# Reading a minibinder interface on a bacterial prolyl isomerase

The target is a bacterial peptidyl-prolyl cis-trans isomerase, an enzyme that speeds rotation about the peptide bond preceding proline.

Target sequence: MHNLAIADATKVTLNFSLSLEDGTVVDSNHGEDPVTFTVGDGNLLEGFEKAMYGLRAGDEREITILPEQGFGQPNENNVQEVPVTDFPEDLTLEVGLMLSFSDAQNTELPGVIKALQGETVLVDFNHPLAGRTLLFKVHIHSVSPAVTH

Starting minibinder, 93 residues: RKIKDLKPKKYIYIENNKEEALRFLKENRENAELYVMPDGYVNLFVRDKKTGELYLYRIKATEEDKEEFRKALGGKGLLFELKSFYEAFQNLQ

Folding the sequences together gives this model.
């Protein structure tokens, strides 16, 4: 168990911080109880898992996550027009407002108002972090085998 | 496959009421999503577990406010919750 490196099928306990390049923190458990996950268990995007490969207990790193390793590049097809009449009448629509949307199959995702176009509202459904380079700071507390036989 | 005809969900919109947002988040943590936006806003979506109503809080937040919201959310942080969100985006064309 001594000094195991993060790899496939390792159980990892860590604290982390995820930020934009300008220093805006978008997610963090810094100062809170560490979280535990198993590499490959599906709870973390593969690019983030691979960015930690080779790290060991006690390691602290700031890792750059390019869009291709993270949330991908934005796609123009994810910008869609929504009729103004679909919005609640008592909602003041503003550029930058994030709302939750659903389709007929109850697929839900957030969208950000990109423009007001009179009878329609242009809504950006790209992931808010798409196209963004991210700074992933980690403090690895422990690495152990995921399965003992 | 292409997701079409997205309609905004019916919800209750509340601006700049940090104390209520924090209290409601703590009461409904399992049904809450927190987004820290580049424009300096925190957007908090919370479904009231008693009524099923969806609330949106939009808070212009200091860095200290953002930390307070993250702590109130608790648990693993949003990074581990964002995977299902990313998967939904993969269904857009």

The site has two main regions. A hydrophobic pocket lined by target F16, L44, F48, F71 and F136 receives the binder's third helix. An exposed surface, running from target G96 to P110, meets the binder's sheet and N-terminal loop. Acidic target residues, including D27, E32 and E108, are scattered around the site.

All structures and binding outcomes here come from computation rather than measurement. Each trial ranks a variant against the running best, initially the starting design. Replacements are always in the binder.

## Trial 1: Positions 71 and 82

The variant with K to R at position 71 and L to V at position 82 shows a large loss in predicted affinity. In the running best, binder K71 lies against target E32, and binder L82 against target F71. The variant cannot be placed reliably. Valine is shorter and less suited to a helix, which may matter, but the effects cannot be separated. Neither replacement is kept.

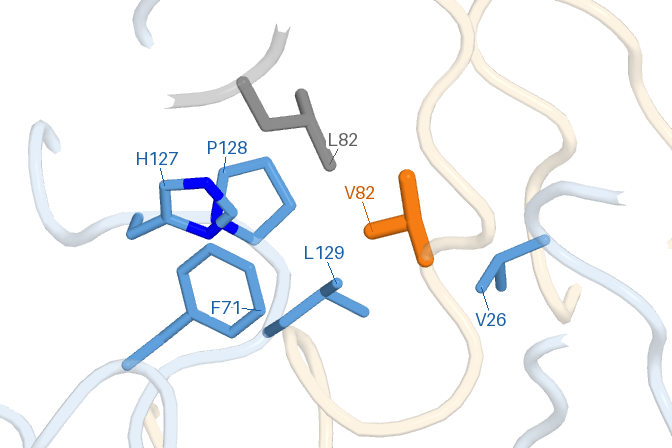
L to V at position 82, overlaid on the earlier pose, with the old side chain gray, the new one orange, and target residues including V26, F71 and H127 blue. These views use one predicted model apiece and draw its polar contacts as dashes; the text counts only contacts that most of the models share.

## Trial 2: Positions 35 and 58

With Y to G at position 35 and R to E at position 58, the binder is expected to lose affinity. Beforehand, binder Y35 covers target M98 and P110, while binder R58 rests on target L97. The variant's pose is too uncertain to interpret. Glycine may cost both packing and strand stability, and the charge reversal may also contribute. The starting design stays.

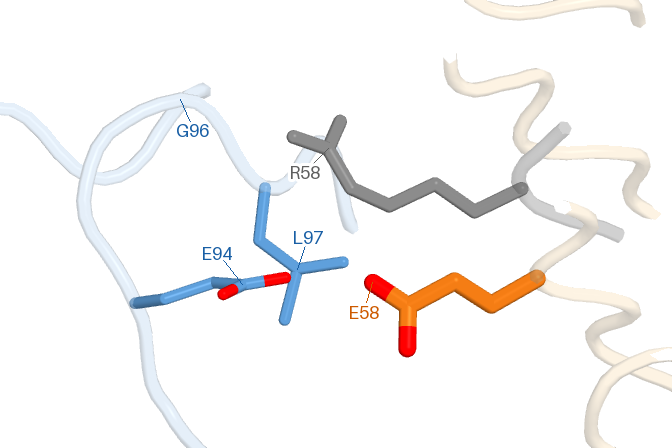
R to E at position 58, near target E94, G96 and L97.

## Trial 3: Position 1

Judged against the running best, R to M at position 1 leaves the modelled hold about the same. Neither side chain makes a lasting target contact from this end of the loop, which probably explains the indifference. The replacement is not carried forward.

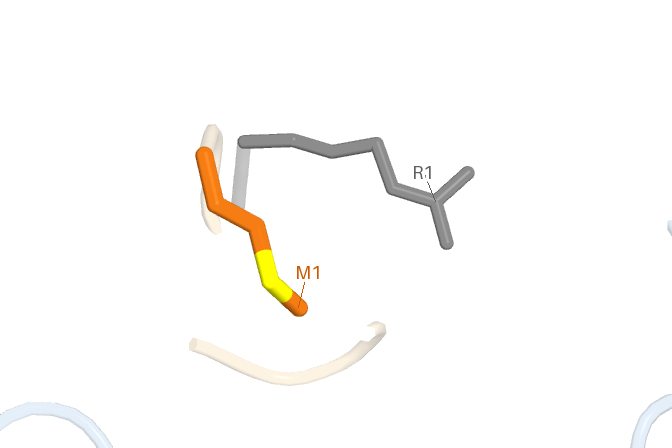
R to M at position 1, with no target residue near enough to show.

## Trial 4: Position 85

The variant with F to Q at position 85 shows a large gain in predicted affinity. The old ring, on the third helix, sits against target P110, H127 and P128; glutamine instead hydrogen-bonds to H127. Binder Y35 and M37 now reach target P128, and binder R70 forms a salt bridge with target D27. A slimmer, polar side chain may satisfy the histidine while letting the sheet settle closer. This becomes the running best.

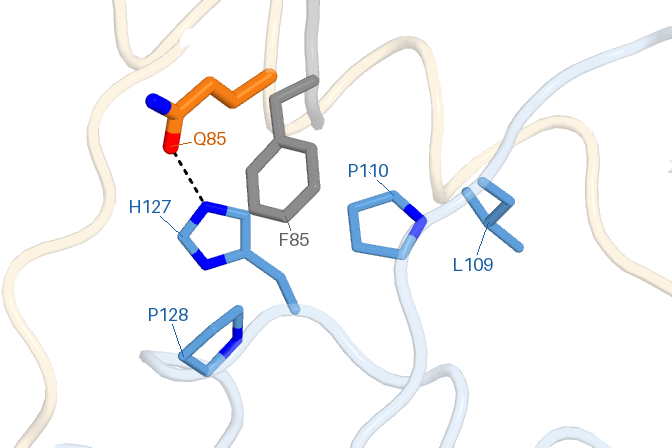
F to Q at position 85, beside target P110, H127 and P128.

## Trial 5: Positions 1 and 67

With R to M at position 1 and E to K at position 67, the binder is expected to gain affinity. On the second helix, binder E67 faces the like charge of target E32, whereas lysine forms a salt bridge with it. Binder M1 now lies against target D103, T107 and L109. The neutral result in trial 3 points toward the charge reversal, but methionine's new contacts leave the credit uncertain. Both replacements are kept.

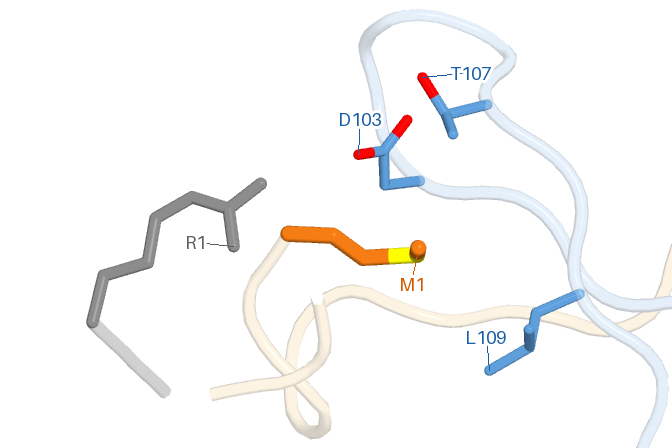
R to M at position 1, with the old binder overlaid on the new pose, near target D103, T107 and L109.

## Trial 6: Positions 9 and 83

Against the running best, K to Q at position 9 with K to V at position 83 gives a looser predicted hold. Binder Q9 keeps the backbone pairing with target S100 but trades a salt bridge to target E108 for a hydrogen bond. Binder V83 still touches target N43, L44 and L45, yet loses lysine's hydrogen bond to the target G42 backbone. Either loss could be responsible, and both lysines stay.

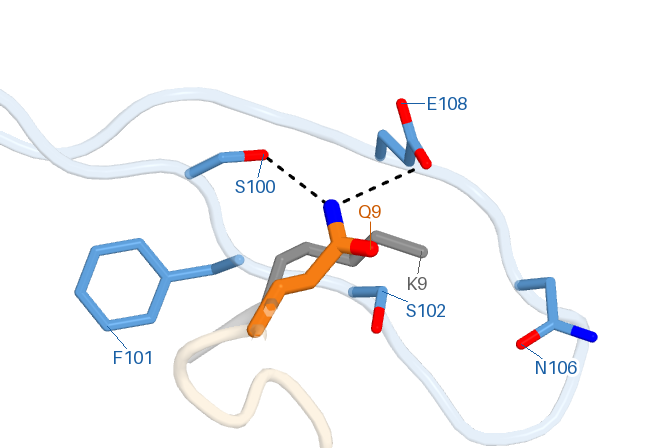
K to Q at position 9, near target S100, S102 and E108.

## Trial 7: Position 82

The variant with L to K at position 82 shows a large loss in computed affinity. Leucine rests on the ring of target F71; lysine gives up that contact and only grazes target N43. Together with trial 1, this suggests that the pocket needs a nonpolar side chain of sufficient reach here. Leucine stays.

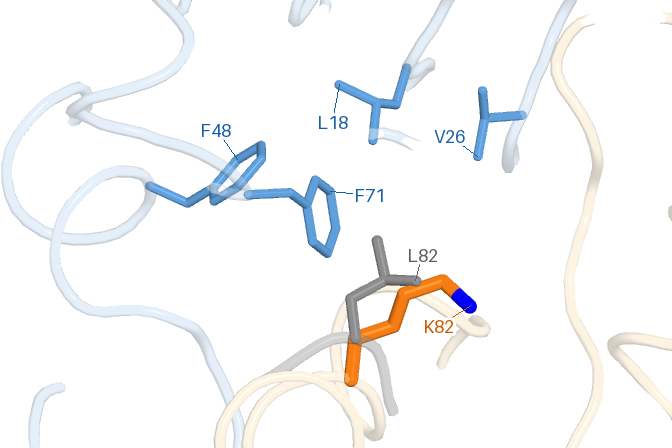
L to K at position 82, with target L18, V26, F48 and F71.

## Trial 8: Positions 7 and 36

With K to Q at position 7 and V to F at position 36, the binder is predicted to lose affinity. Loop position 7 retains its backbone bond to target S102, and strand position 36 still meets target V26. However, binder E63 and K66 lose contact with target V25, perhaps because the larger ring shifts the second helix. Removing lysine's charge could also matter. Neither replacement is kept.

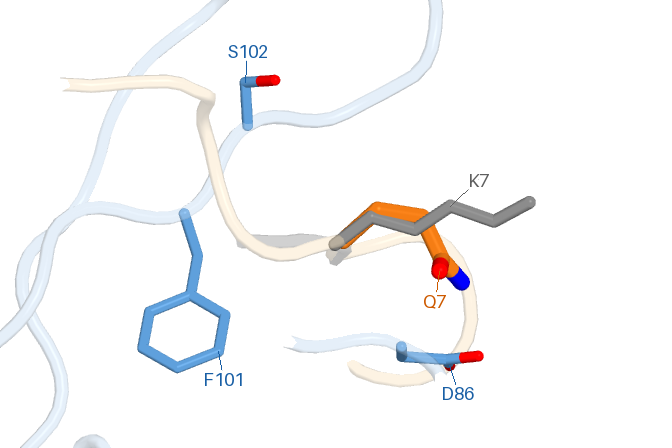
K to Q at position 7, near target D86, F101 and S102.

## Trial 9: Position 6

Compared with the running best, L to Y at position 6 loosens the modelled hold. Tyrosine keeps this loop residue's contacts with target F101, S102, D103 and F125 and adds target L109. Meanwhile, binder M1 loses its contacts with target D103, T107 and L109. The ring may gain surface at its neighbor's expense. Leucine stays.

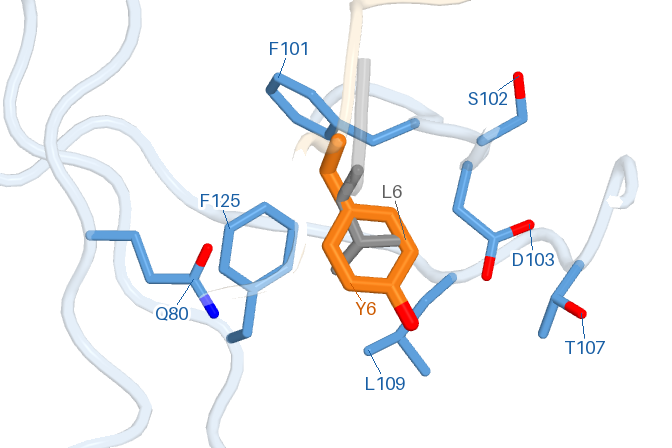
L to Y at position 6, among target F101, D103, L109 and F125.

## Trial 10: Position 88

The variant with A to F at position 88 shows a loss in predicted affinity. Alanine, on the third helix, hardly reaches target L109, while phenylalanine spreads over target E108, L109 and P110. Binder M1 again loses target D103 and L109, suggesting that crowding outweighs the added packing. The running best is unchanged.

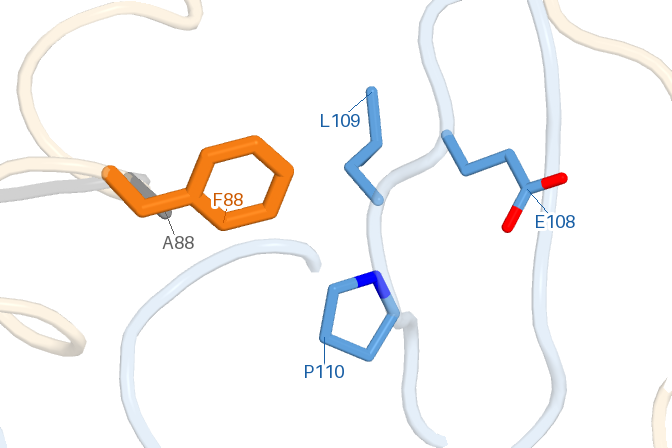
A to F at position 88, beside target E108, L109 and P110.

## Trial 11: Positions 36 and 70

With V to E at position 36 and R to Q at position 70, the binder is expected to lose affinity. Binder E36 still meets target V26, but brings a charge to a nonpolar contact. Binder Q70 merely brushes target D27, where arginine makes a salt bridge. Both are plausible costs, and the pair is dropped.

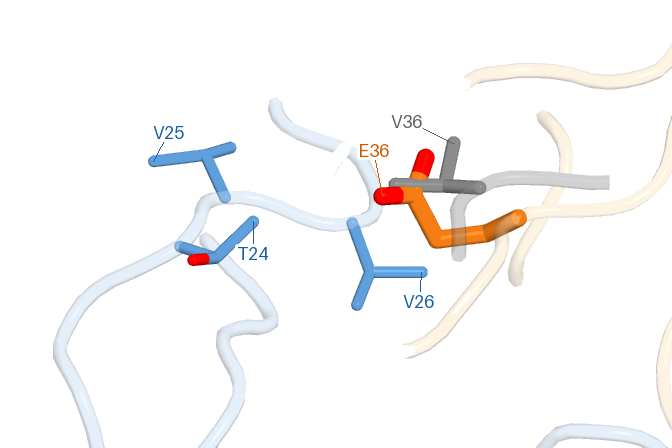
V to E at position 36, near target T24, V25 and V26.

## Trial 12: Position 54

Judged against the running best, L to K at position 54 gives a firmer predicted hold. Leucine, on the fourth strand, makes little contact with target S100, whereas lysine forms a salt bridge with target E108. Binder Y11 leaves target L91 and L99 and hydrogen-bonds to the same glutamate, while binder K9 loses its bridge there. The gain probably reflects this whole polar rearrangement. The variant becomes the running best.

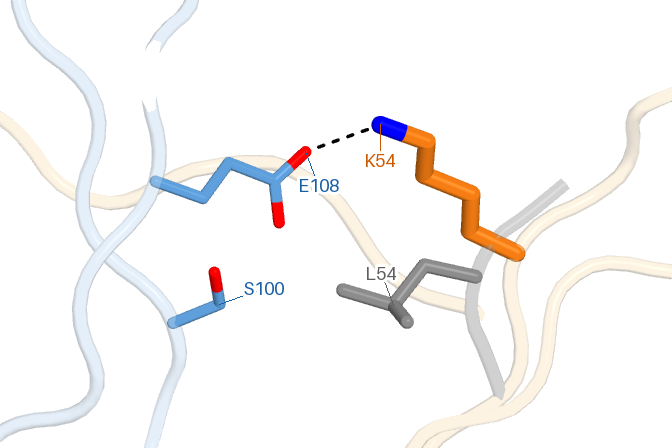
L to K at position 54, near target S100 and E108.

## Trial 13: Positions 37 and 43

The variant with M to Y at position 37 and N to K at position 43 shows a large loss in computed affinity. Both original sheet residues touch target M98. Binder Y37 leaves it, keeping target P128 and adding target V26 and L129, while binder K43 brings a charge alongside it. Poorer packing around that methionine is a likely cause, although neither replacement is tested alone. Both are dropped.

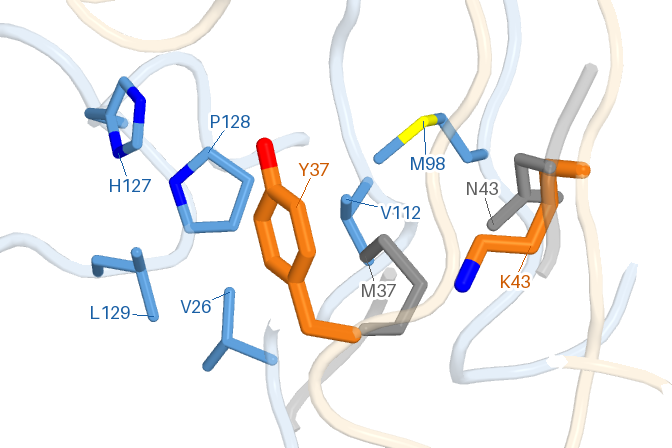
M to Y at position 37 and N to K at position 43, with target V26, M98, P128 and L129.

## Trial 14: Position 3

With I to L at position 3, the binder is predicted to keep roughly the affinity of the running best. Both isomers lie against target N78, Q80 and F125, so this loop position seems to tolerate either branching pattern. Isoleucine stays.

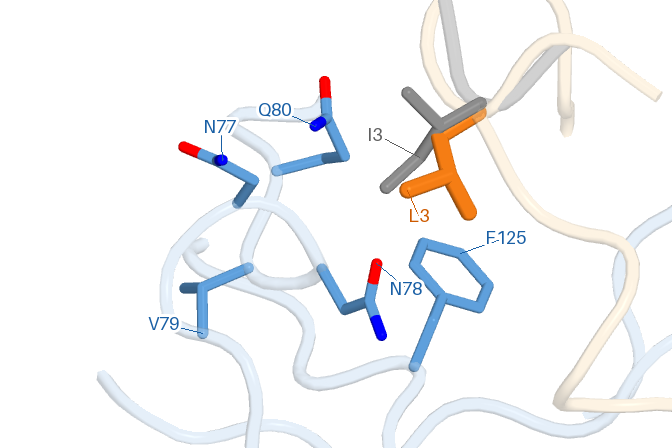
I to L at position 3, near target N78, Q80 and F125.

## Trial 15: Position 11

Against the running best, Y to E at position 11 loosens the predicted hold. This loop residue loses its packing and hydrogen bond with target E108 and bonds to target S100 instead. Binder K9 and R47 gain salt bridges to target E108, so the contacts alone do not explain the result. Losing the ring, or placing one acid near another, may outweigh those gains. Tyrosine stays.

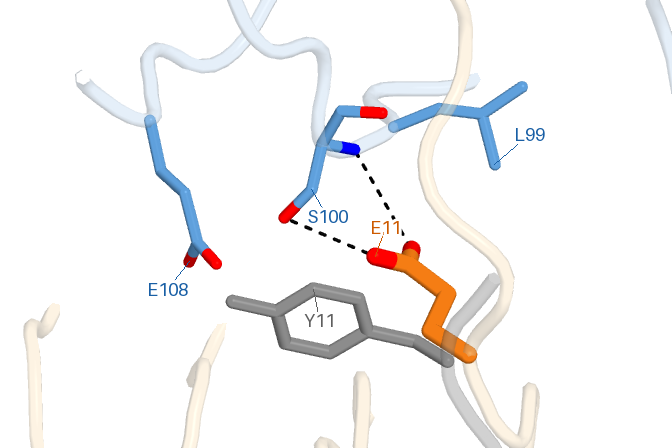
Y to E at position 11, near target L99, S100 and E108.

## What this target wants from a binder

The overall best carries R to M at position 1, L to K at position 54, E to K at position 67 and F to Q at position 85. Its predicted binding is far better than that of the start, and its interface is modelled with confidence.

Final sequence: MKIKDLKPKKYIYIENNKEEALRFLKENRENAELYVMPDGYVNLFVRDKKTGEKYLYRIKATEEDKKEFRKALGGKGLLFELKSQYEAFQNLQ

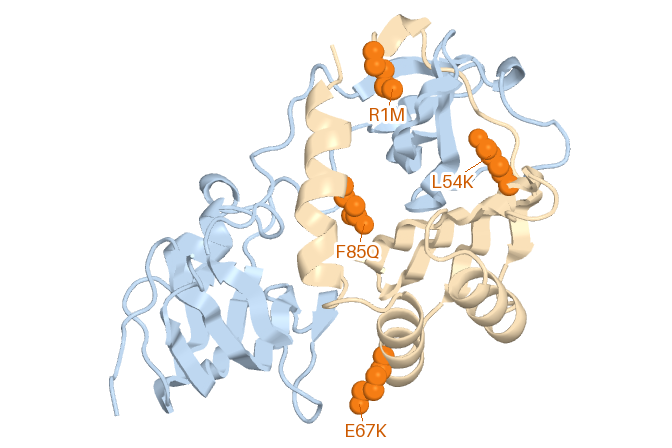
The final complex, with the target pale blue, the binder pale orange and side chains that differ from the start as orange spheres.

The predictions favor nonpolar side chains facing the pocket. Binder L82, against target F71, has the clearest support; binder L79, F80, Y86 and F89 also supply packing from that helix but are never varied. On the sheet, binder Y35, M37, N43 and F45 surround target M98 with uncharged groups. The binder's loop pairs its backbone with target S100 and S102, alongside medium-sized aliphatic residues at binder positions 3 and 6.

Around this packing, the predictions favor matched polar partners: binder Q85 for target H127, binder K54 and Y11 for target E108, and probably binder R70 for target D27. Lysine also seems preferable to glutamate at binder position 67, though its bridge to target E32 does not persist in the final model.

They disfavor lysine at binder position 82, glutamate at position 11, and aromatic bulk at positions 6, 85 and 88, even where a ring touches more of the target.